The target is a DUF3783 domain-containing protein from Spirochaetota.

Target sequence: MSEKQKIVILLDNFAKSEAESALAAYAGTGADASRIIVAPVTDQMAAQNSAKAIDDIMAGKWSGGTPRSMDRRGALIAGADKRSAVILMRCFKSVLPKGADAAFAMVTQTGLTWTVAEYLAHICKEHKFMKNANPADDPDMKAIEE

Starting binder: MKKITKKAALYAIQELIRKGKEKEIDKAIEKIKKKNPNIKLPNPDGSFPLSNIILRALAGDSEQEIKYAEKAAKIVIEKLKE

Modelled complex:
Amino acid sequence: MSEKQKIVILLDNFAKSEAESALAAYAGTGADASRIIVAPVTDQMAAQNSAKAIDDIMAGKWSGGTPRSMDRRGALIAGADKRSAVILMRCFKSVLPKGADAAFAMVTQTGLTWTVAEYLAHICKEHKFMKNANPADDPDMKAIEE
Amino acid sequence: MKKITKKAALYAIQELIRKGKEKEIDKAIEKIKKKNPNIKLPNPDGSFPLSNIILRALAGDSEQEIKYAEKAAKIVIEKLKE
Repeated sequence: MSEKQKIVILLDNFAKSEAESALAAYAGTGADASRIIVAPVTDQMAAQNSAKAIDDIMAGKWSGGTPRSMDRRGALIAGADKRSAVILMRCFKSVLPKGADAAFAMVTQTGLTWTVAEYLAHICKEHKFMKNANPADDPDMKAIEE
Repeated sequence: MKKITKKAALYAIQELIRKGKEKEIDKAIEKIKKKNPNIKLPNPDGSFPLSNIILRALAGDSEQEIKYAEKAAKIVIEKLKE
């Protein structure tokens, strides 16, 4: 029996209509939207370990609840191949109001050790840094070139 | 020679993703991380977010994110060819 791998996207501070429109756009690309589990971040989820929160969602052991409010949008994607992740990011960006912004990331092994709140705060800080920085001046980028 | 332009490298990464060869990208990134274990911010996991930098640029991001992605892609592609 062939099982489809589920993709979890944790959404922080997205409107329900934005998530619905983004999934419609994703299906419109011909991608399999049935793989996507959209999980709005609640205060309880934000306090959980990221790996645990994602595992619970994949196992159907999550209750939903009231999405938390933030002053910025963030999203974490787990279980996706890189192509699916790019399409998801593009679809979610395409439905945002003009001038609105959001930080996206596929989960990493290190980030999975943090709480969902810590992980989301980090990707938002990283996004802000990259929007304003010149990679030619980045010592870490210089170091790995050598 | 072994030089590839930053723009050509980003295109090459996009082609690997399109062809379903993302495992090769992951292997190259792991080699880079292994050689550079002390590299930090902007990545809190201490390992370049090279994959995410590239993916966000491919998703249609700002000029600054594209510049980071092009540089990251060049490093990854060059590591693939070692």

No experiment stands behind these structures or binding outcomes; all are computed predictions.

Problem. The binder changes E to A at position 22 and P to F at position 44. E22, in helix 2, touches target D81 and hydrogen-bonds to the K82 backbone; loop residue P44 touches target H122. Is the prediction a gain, a loss or a wash?

Solution. A large loss, with no reliable pose. Alanine cannot make that hydrogen bond, and phenylalanine frees a backbone that proline constrained. Either could be responsible.

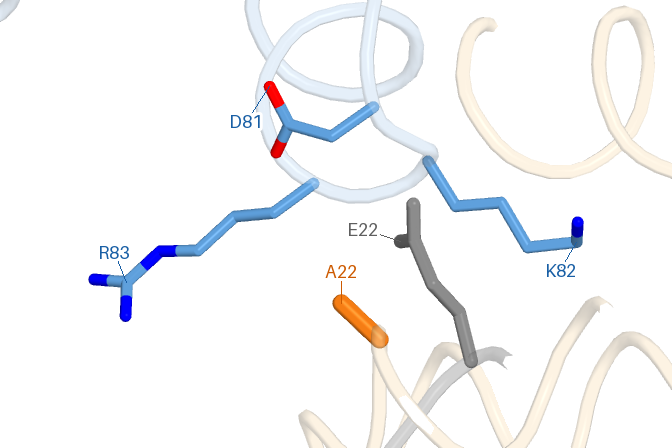
E to A at position 22 on the earlier pose, near target D81, K82 and R83, with the old side chain gray, the new one orange and target residues blue. Only one of the repeated predictions is pictured each time, with dashes for its possible hydrogen bonds; the text goes by what most predictions agree on, which may be fewer bonds.

Problem. Take D to I at position 45 and S to I at position 51. The binder's loop residue D45 hydrogen-bonds to target T108 and touches T110 and W114; S51, in helix 3, grazes target K82. Does predicted binding go down?

Solution. No, it goes up, and both mutations carry forward. I45 rests against target K125 and F129, I51 against K82, and binder N43 gains hydrogen bonds to target D138 and D140. The isoleucines probably suit the aromatic ring and the lysines' hydrocarbon stems.

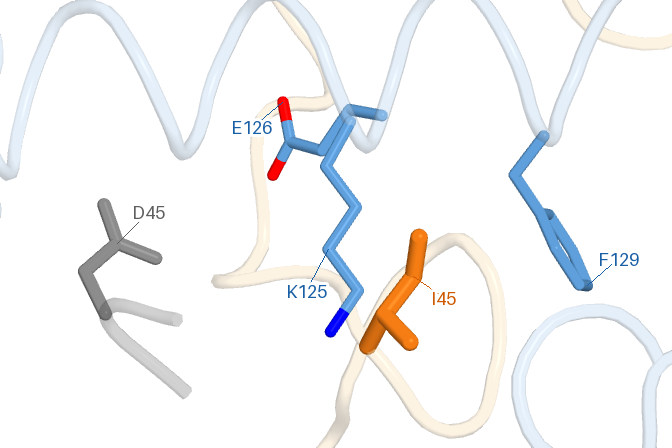
D to I at position 45, the old binder overlaid on the new pose, near target K125, E126 and F129.

Problem. Consider I to N at position 45 and A to D at position 59. Binder I45 touches target K125 and F129; A59, in helix 3, meets target M89 and, through its backbone, K93. Is predicted binding stronger than for the best design so far?

Solution. No, it weakens sharply, and no dependable pose emerges. Both mutations put polar groups against nonpolar surface, and burying aspartate beside methionine may be especially costly.

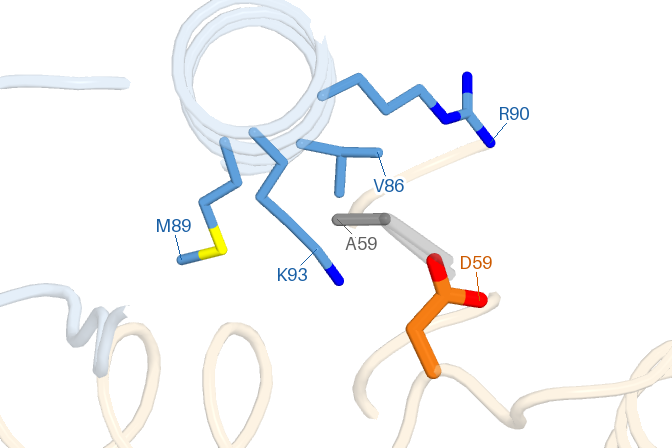
A to D at position 59 on the earlier pose, near target V86, M89, R90 and K93.

Problem. Suppose we change E to I at position 22 and A to E at position 59. Binder E22 hydrogen-bonds to the target's K82 backbone, and A59 lies against target M89. Would predicted binding suffer?

Solution. Yes, badly; the model cannot place the binder convincingly. Again a hydrogen bond is forfeited and an acid replaces a small nonpolar residue, so both remain suspects.

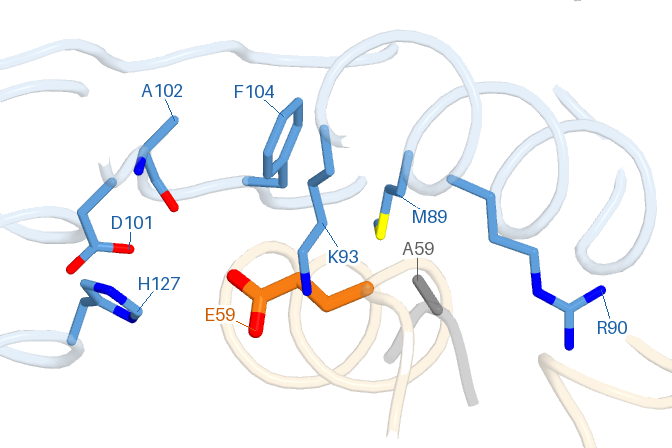
A to E at position 59 on the earlier pose, near target M89, R90, K93 and F104.

Problem. In helix 3, binder I51 touches target K82, while L58 touches target V86 and bonds through its backbone to R90. Would I to L at position 51 and L to Y at position 58 disrupt modelled binding?

Solution. Yes, severely, leaving no trustworthy pose. Tyrosine may be too bulky beside target V86, though leucine's different branching could also matter.

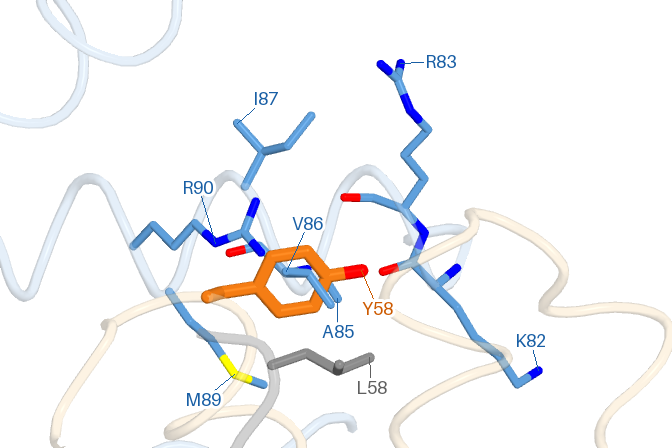
L to Y at position 58 on the earlier pose, near target V86, M89 and R90.

Problem. Try I to Q at position 51 and E to D at position 65. Binder I51 touches target K82; E65, in helix 4, hydrogen-bonds to target H127 and touches M130 and K131. Is this variant predicted to bind more tightly?

Solution. No, far more weakly, without a credible pose. Glutamine is more polar than isoleucine, and aspartate may be too short to keep glutamate's contacts.

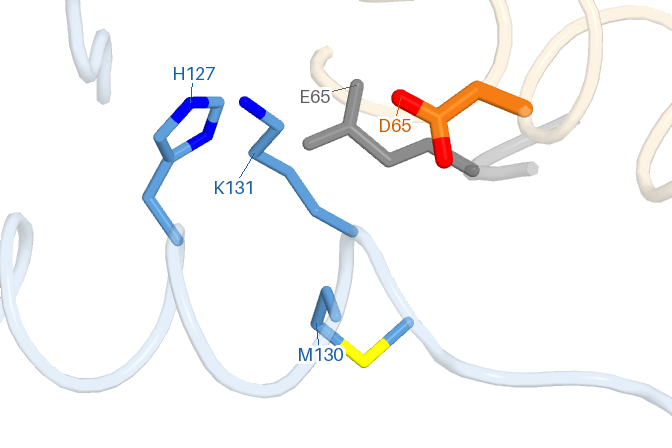
E to D at position 65, near target H127, M130 and K131.

Problem. Next come N to L at position 36 and I to M at position 53. The binder's loop residue N36 touches target I144; I53, in helix 3, touches target M130. Predicted gain, loss or wash?

Solution. A loss. Both keep their partners, but the binder's loop at positions 40 to 42 loses contacts with target D140, M141 and M130. That loop may have shifted, outweighing a new hydrogen bond from binder K71 to target P135.

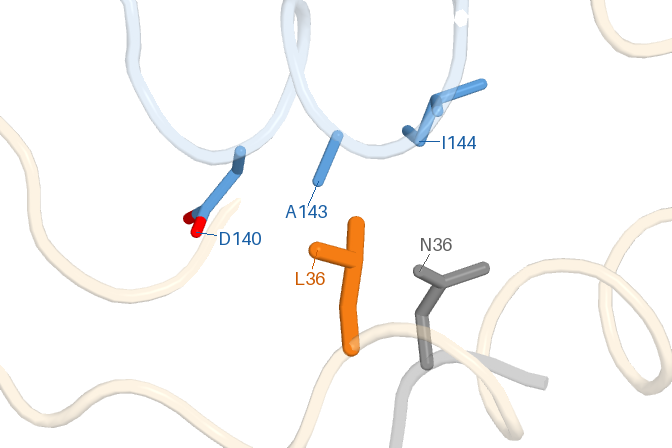
N to L at position 36, near target D140, A143 and I144.

Problem. Take P to K at position 49 and K to R at position 71. The binder's loop residue P49 grazes target E126; K71, in helix 4, touches target M141 and forms a salt bridge with E145. Does computed binding fall?

Solution. No, it rises, and both mutations are kept. K49 finds no steady partner, while R71 retains the salt bridge and also touches target P135. Arginine's broad, charged tip may serve packing and pairing together, though it is not tested alone.

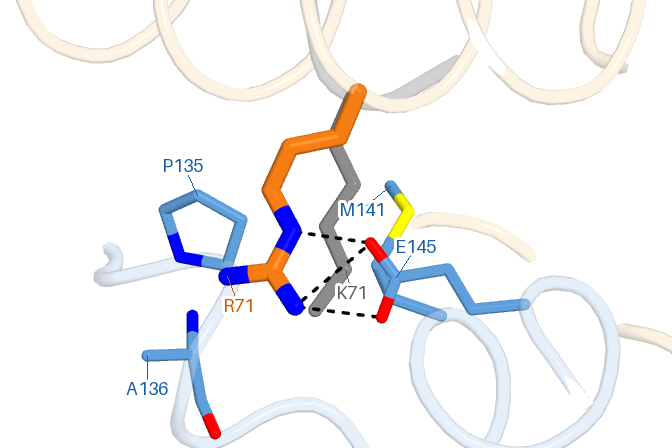
K to R at position 71, near target P135, M141 and E145.

Problem. Consider E to R at position 22 and R to E at position 56. Binder E22 now forms a salt bridge with target K82; R56, in helix 3, forms one with target E126 and hydrogen-bonds to the F104 backbone. Does stronger predicted binding result?

Solution. No, it weakens greatly, and the pose becomes uncertain. Each reversal would probably turn attraction into repulsion.

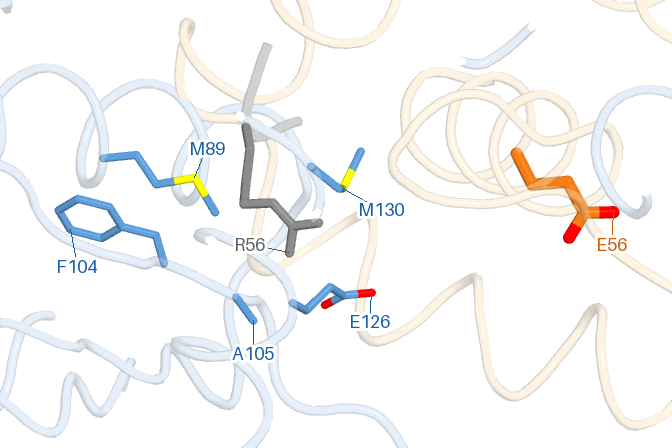
R to E at position 56 on the earlier pose, near target F104, E126 and M130.

Problem. Binder I51 touches target K82, and R71 pairs with target E145 while touching P135 and M141. With I to K at position 51 and R to M at position 71, would modelled binding suffer?

Solution. Yes, it would. M71 keeps the packing but loses the salt bridge, and K51 sets a positive charge against target K82. Binder R56 also loses its salt bridge to target E126. Poorer charge matching is a likely cause.

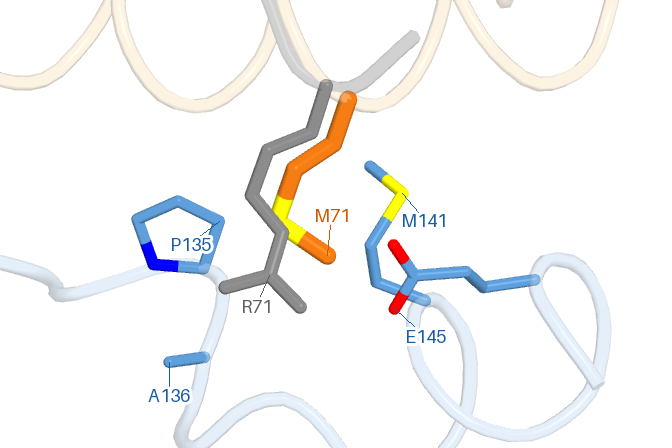
R to M at position 71, near target P135, M141 and E145.

Problem. The binder's loop residue D61 pairs with target K93; I75, in helix 4, touches target I144 and E145. Would D to E at position 61 and I to F at position 75 disrupt predicted binding?

Solution. Yes, severely. Both keep their partners, yet binder L41 and P42 lose hold of target M141, F129 and M130. The larger ring might displace that loop, but the contacts do not explain so large a drop.

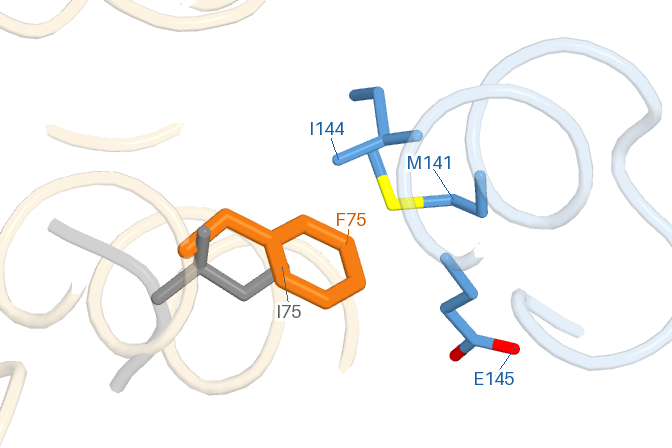
I to F at position 75, near target M141, I144 and E145.

Problem. Try I to N at position 45 and R to K at position 71. Binder I45 touches target K125 and F129; R71 touches target P135, M141 and E145. Is the variant expected to bind more tightly than the best design so far?

Solution. No, binding is weaker. N45 only brushes target H122, and K71 keeps the salt bridge but loses P135, so reduced packing is the likely cost. A pose survives with N45, hinting that aspartate at 59 drove the earlier collapse.

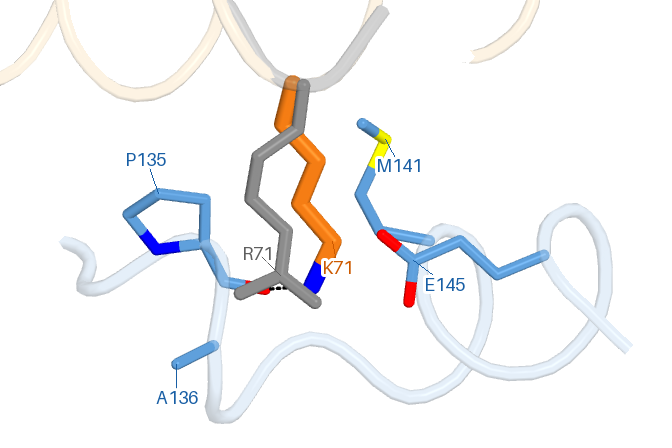
R to K at position 71, near target P135, M141 and E145.

Problem. In helix 3, binder L50 touches target I144 and I53 touches target M130. Are L to M at position 50 and I to V at position 53 a predicted gain, loss or wash?

Solution. A large loss. V53 still reaches M130, but M50 scarcely meets I144, and binder L41 and P42 lose target M141 and F129. Side-chain shape seems to matter here, beyond being nonpolar.

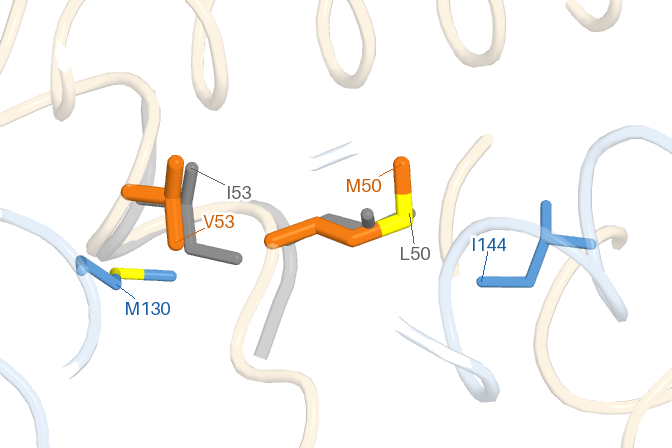
L to M at position 50 and I to V at position 53, near target M130 and I144.

Problem. Take I to V at position 39 and E to I at position 65. The binder's loop residue I39 touches target D140 and I144; E65 hydrogen-bonds to target H127 and touches M130. Does predicted binding decline?

Solution. No, it improves, and this variant becomes the best design so far. V39 keeps the same partners, while I65 nestles against target H127, M130 and K131. Nonpolar packing may be worth more than the lost hydrogen bond, although valine could contribute.

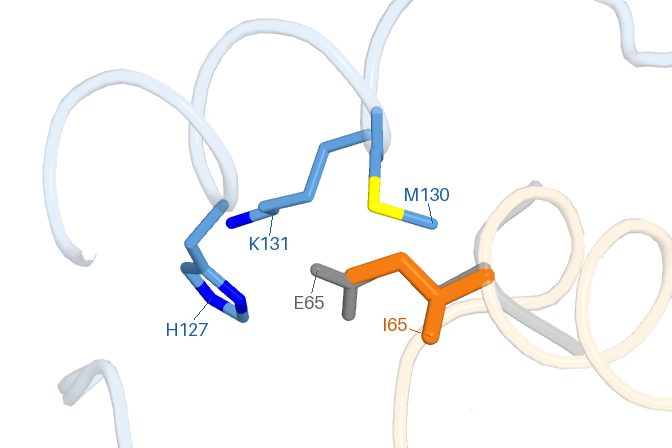
E to I at position 65, near target H127, M130 and K131.

Problem. Consider L to I at position 50 and Y to N at position 68. Binder L50 touches target I144; Y68, in helix 4, spans target M130, A133, P135 and M141 and hydrogen-bonds to D138. Is computed binding stronger?

Solution. No, it weakens. I50 hardly reaches I144, and N68 only touches P135 and hydrogen-bonds to the M130 backbone. New hydrogen bonds apparently cannot replace the lost packing.

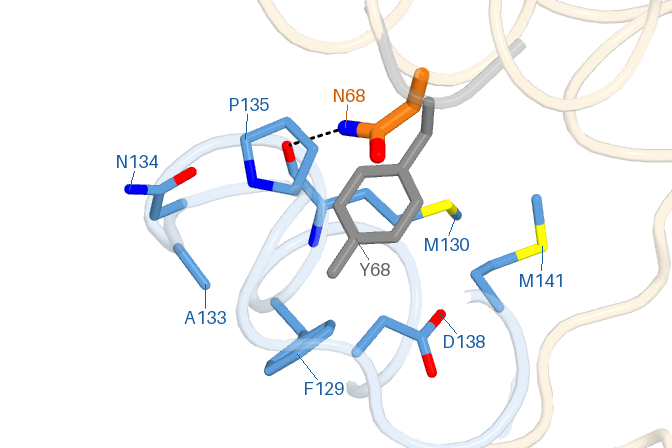
Y to N at position 68, near target M130, P135, D138 and M141.

Problem. Binder L55, in helix 3, sits among target K82, V86, M89 and M106; I65 touches target H127, M130 and K131. With L to E at position 55 and I to Q at position 65, would predicted binding suffer?

Solution. Yes, heavily, and no reliable pose remains. Glutamate would bury a charge in a largely nonpolar pocket, and glutamine may give up isoleucine's fit.

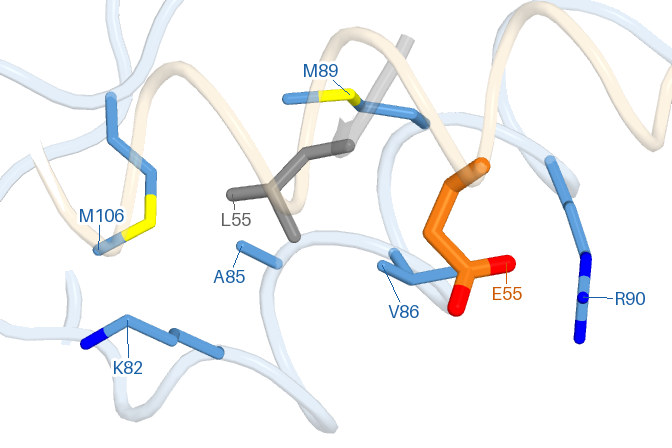
L to E at position 55 on the earlier pose, near target K82, V86, M89 and M106.

The best design overall carries V39, I45, K49, I51, I65 and R71. It is predicted to bind far better than the start, with a confidently modelled interface.

Final binder: MKKITKKAALYAIQELIRKGKEKEIDKAIEKIKKKNPNVKLPNPIGSFKLINIILRALAGDSEQIIKYAERAAKIVIEKLKE

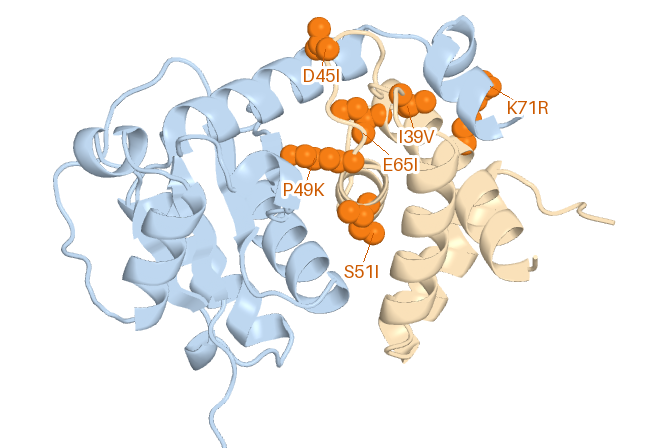
The final complex, target pale blue and binder pale orange, with side chains that differ from the start as orange spheres.

What does this target want? Since mutations come in pairs, individual preferences are inferences. The predictions favor well-fitted nonpolar side chains on the binder: L55, L58 and a small A59 against the target's V86, M89 and M106 patch, I45 against F129, I51 against K82, I53 and I65 against M130, and L50 and I75 against I144. They also favor a broad Y68 between target M130 and M141.

Among charged residues, they favor E22 by target K82, R56 near F104 and E126, and R71 pairing with E145. They disfavor acids at binder positions 55 and 59, reversed charges, extra bulk at 58 or 75, and changes that loosen the binder's loop around L41 and P42.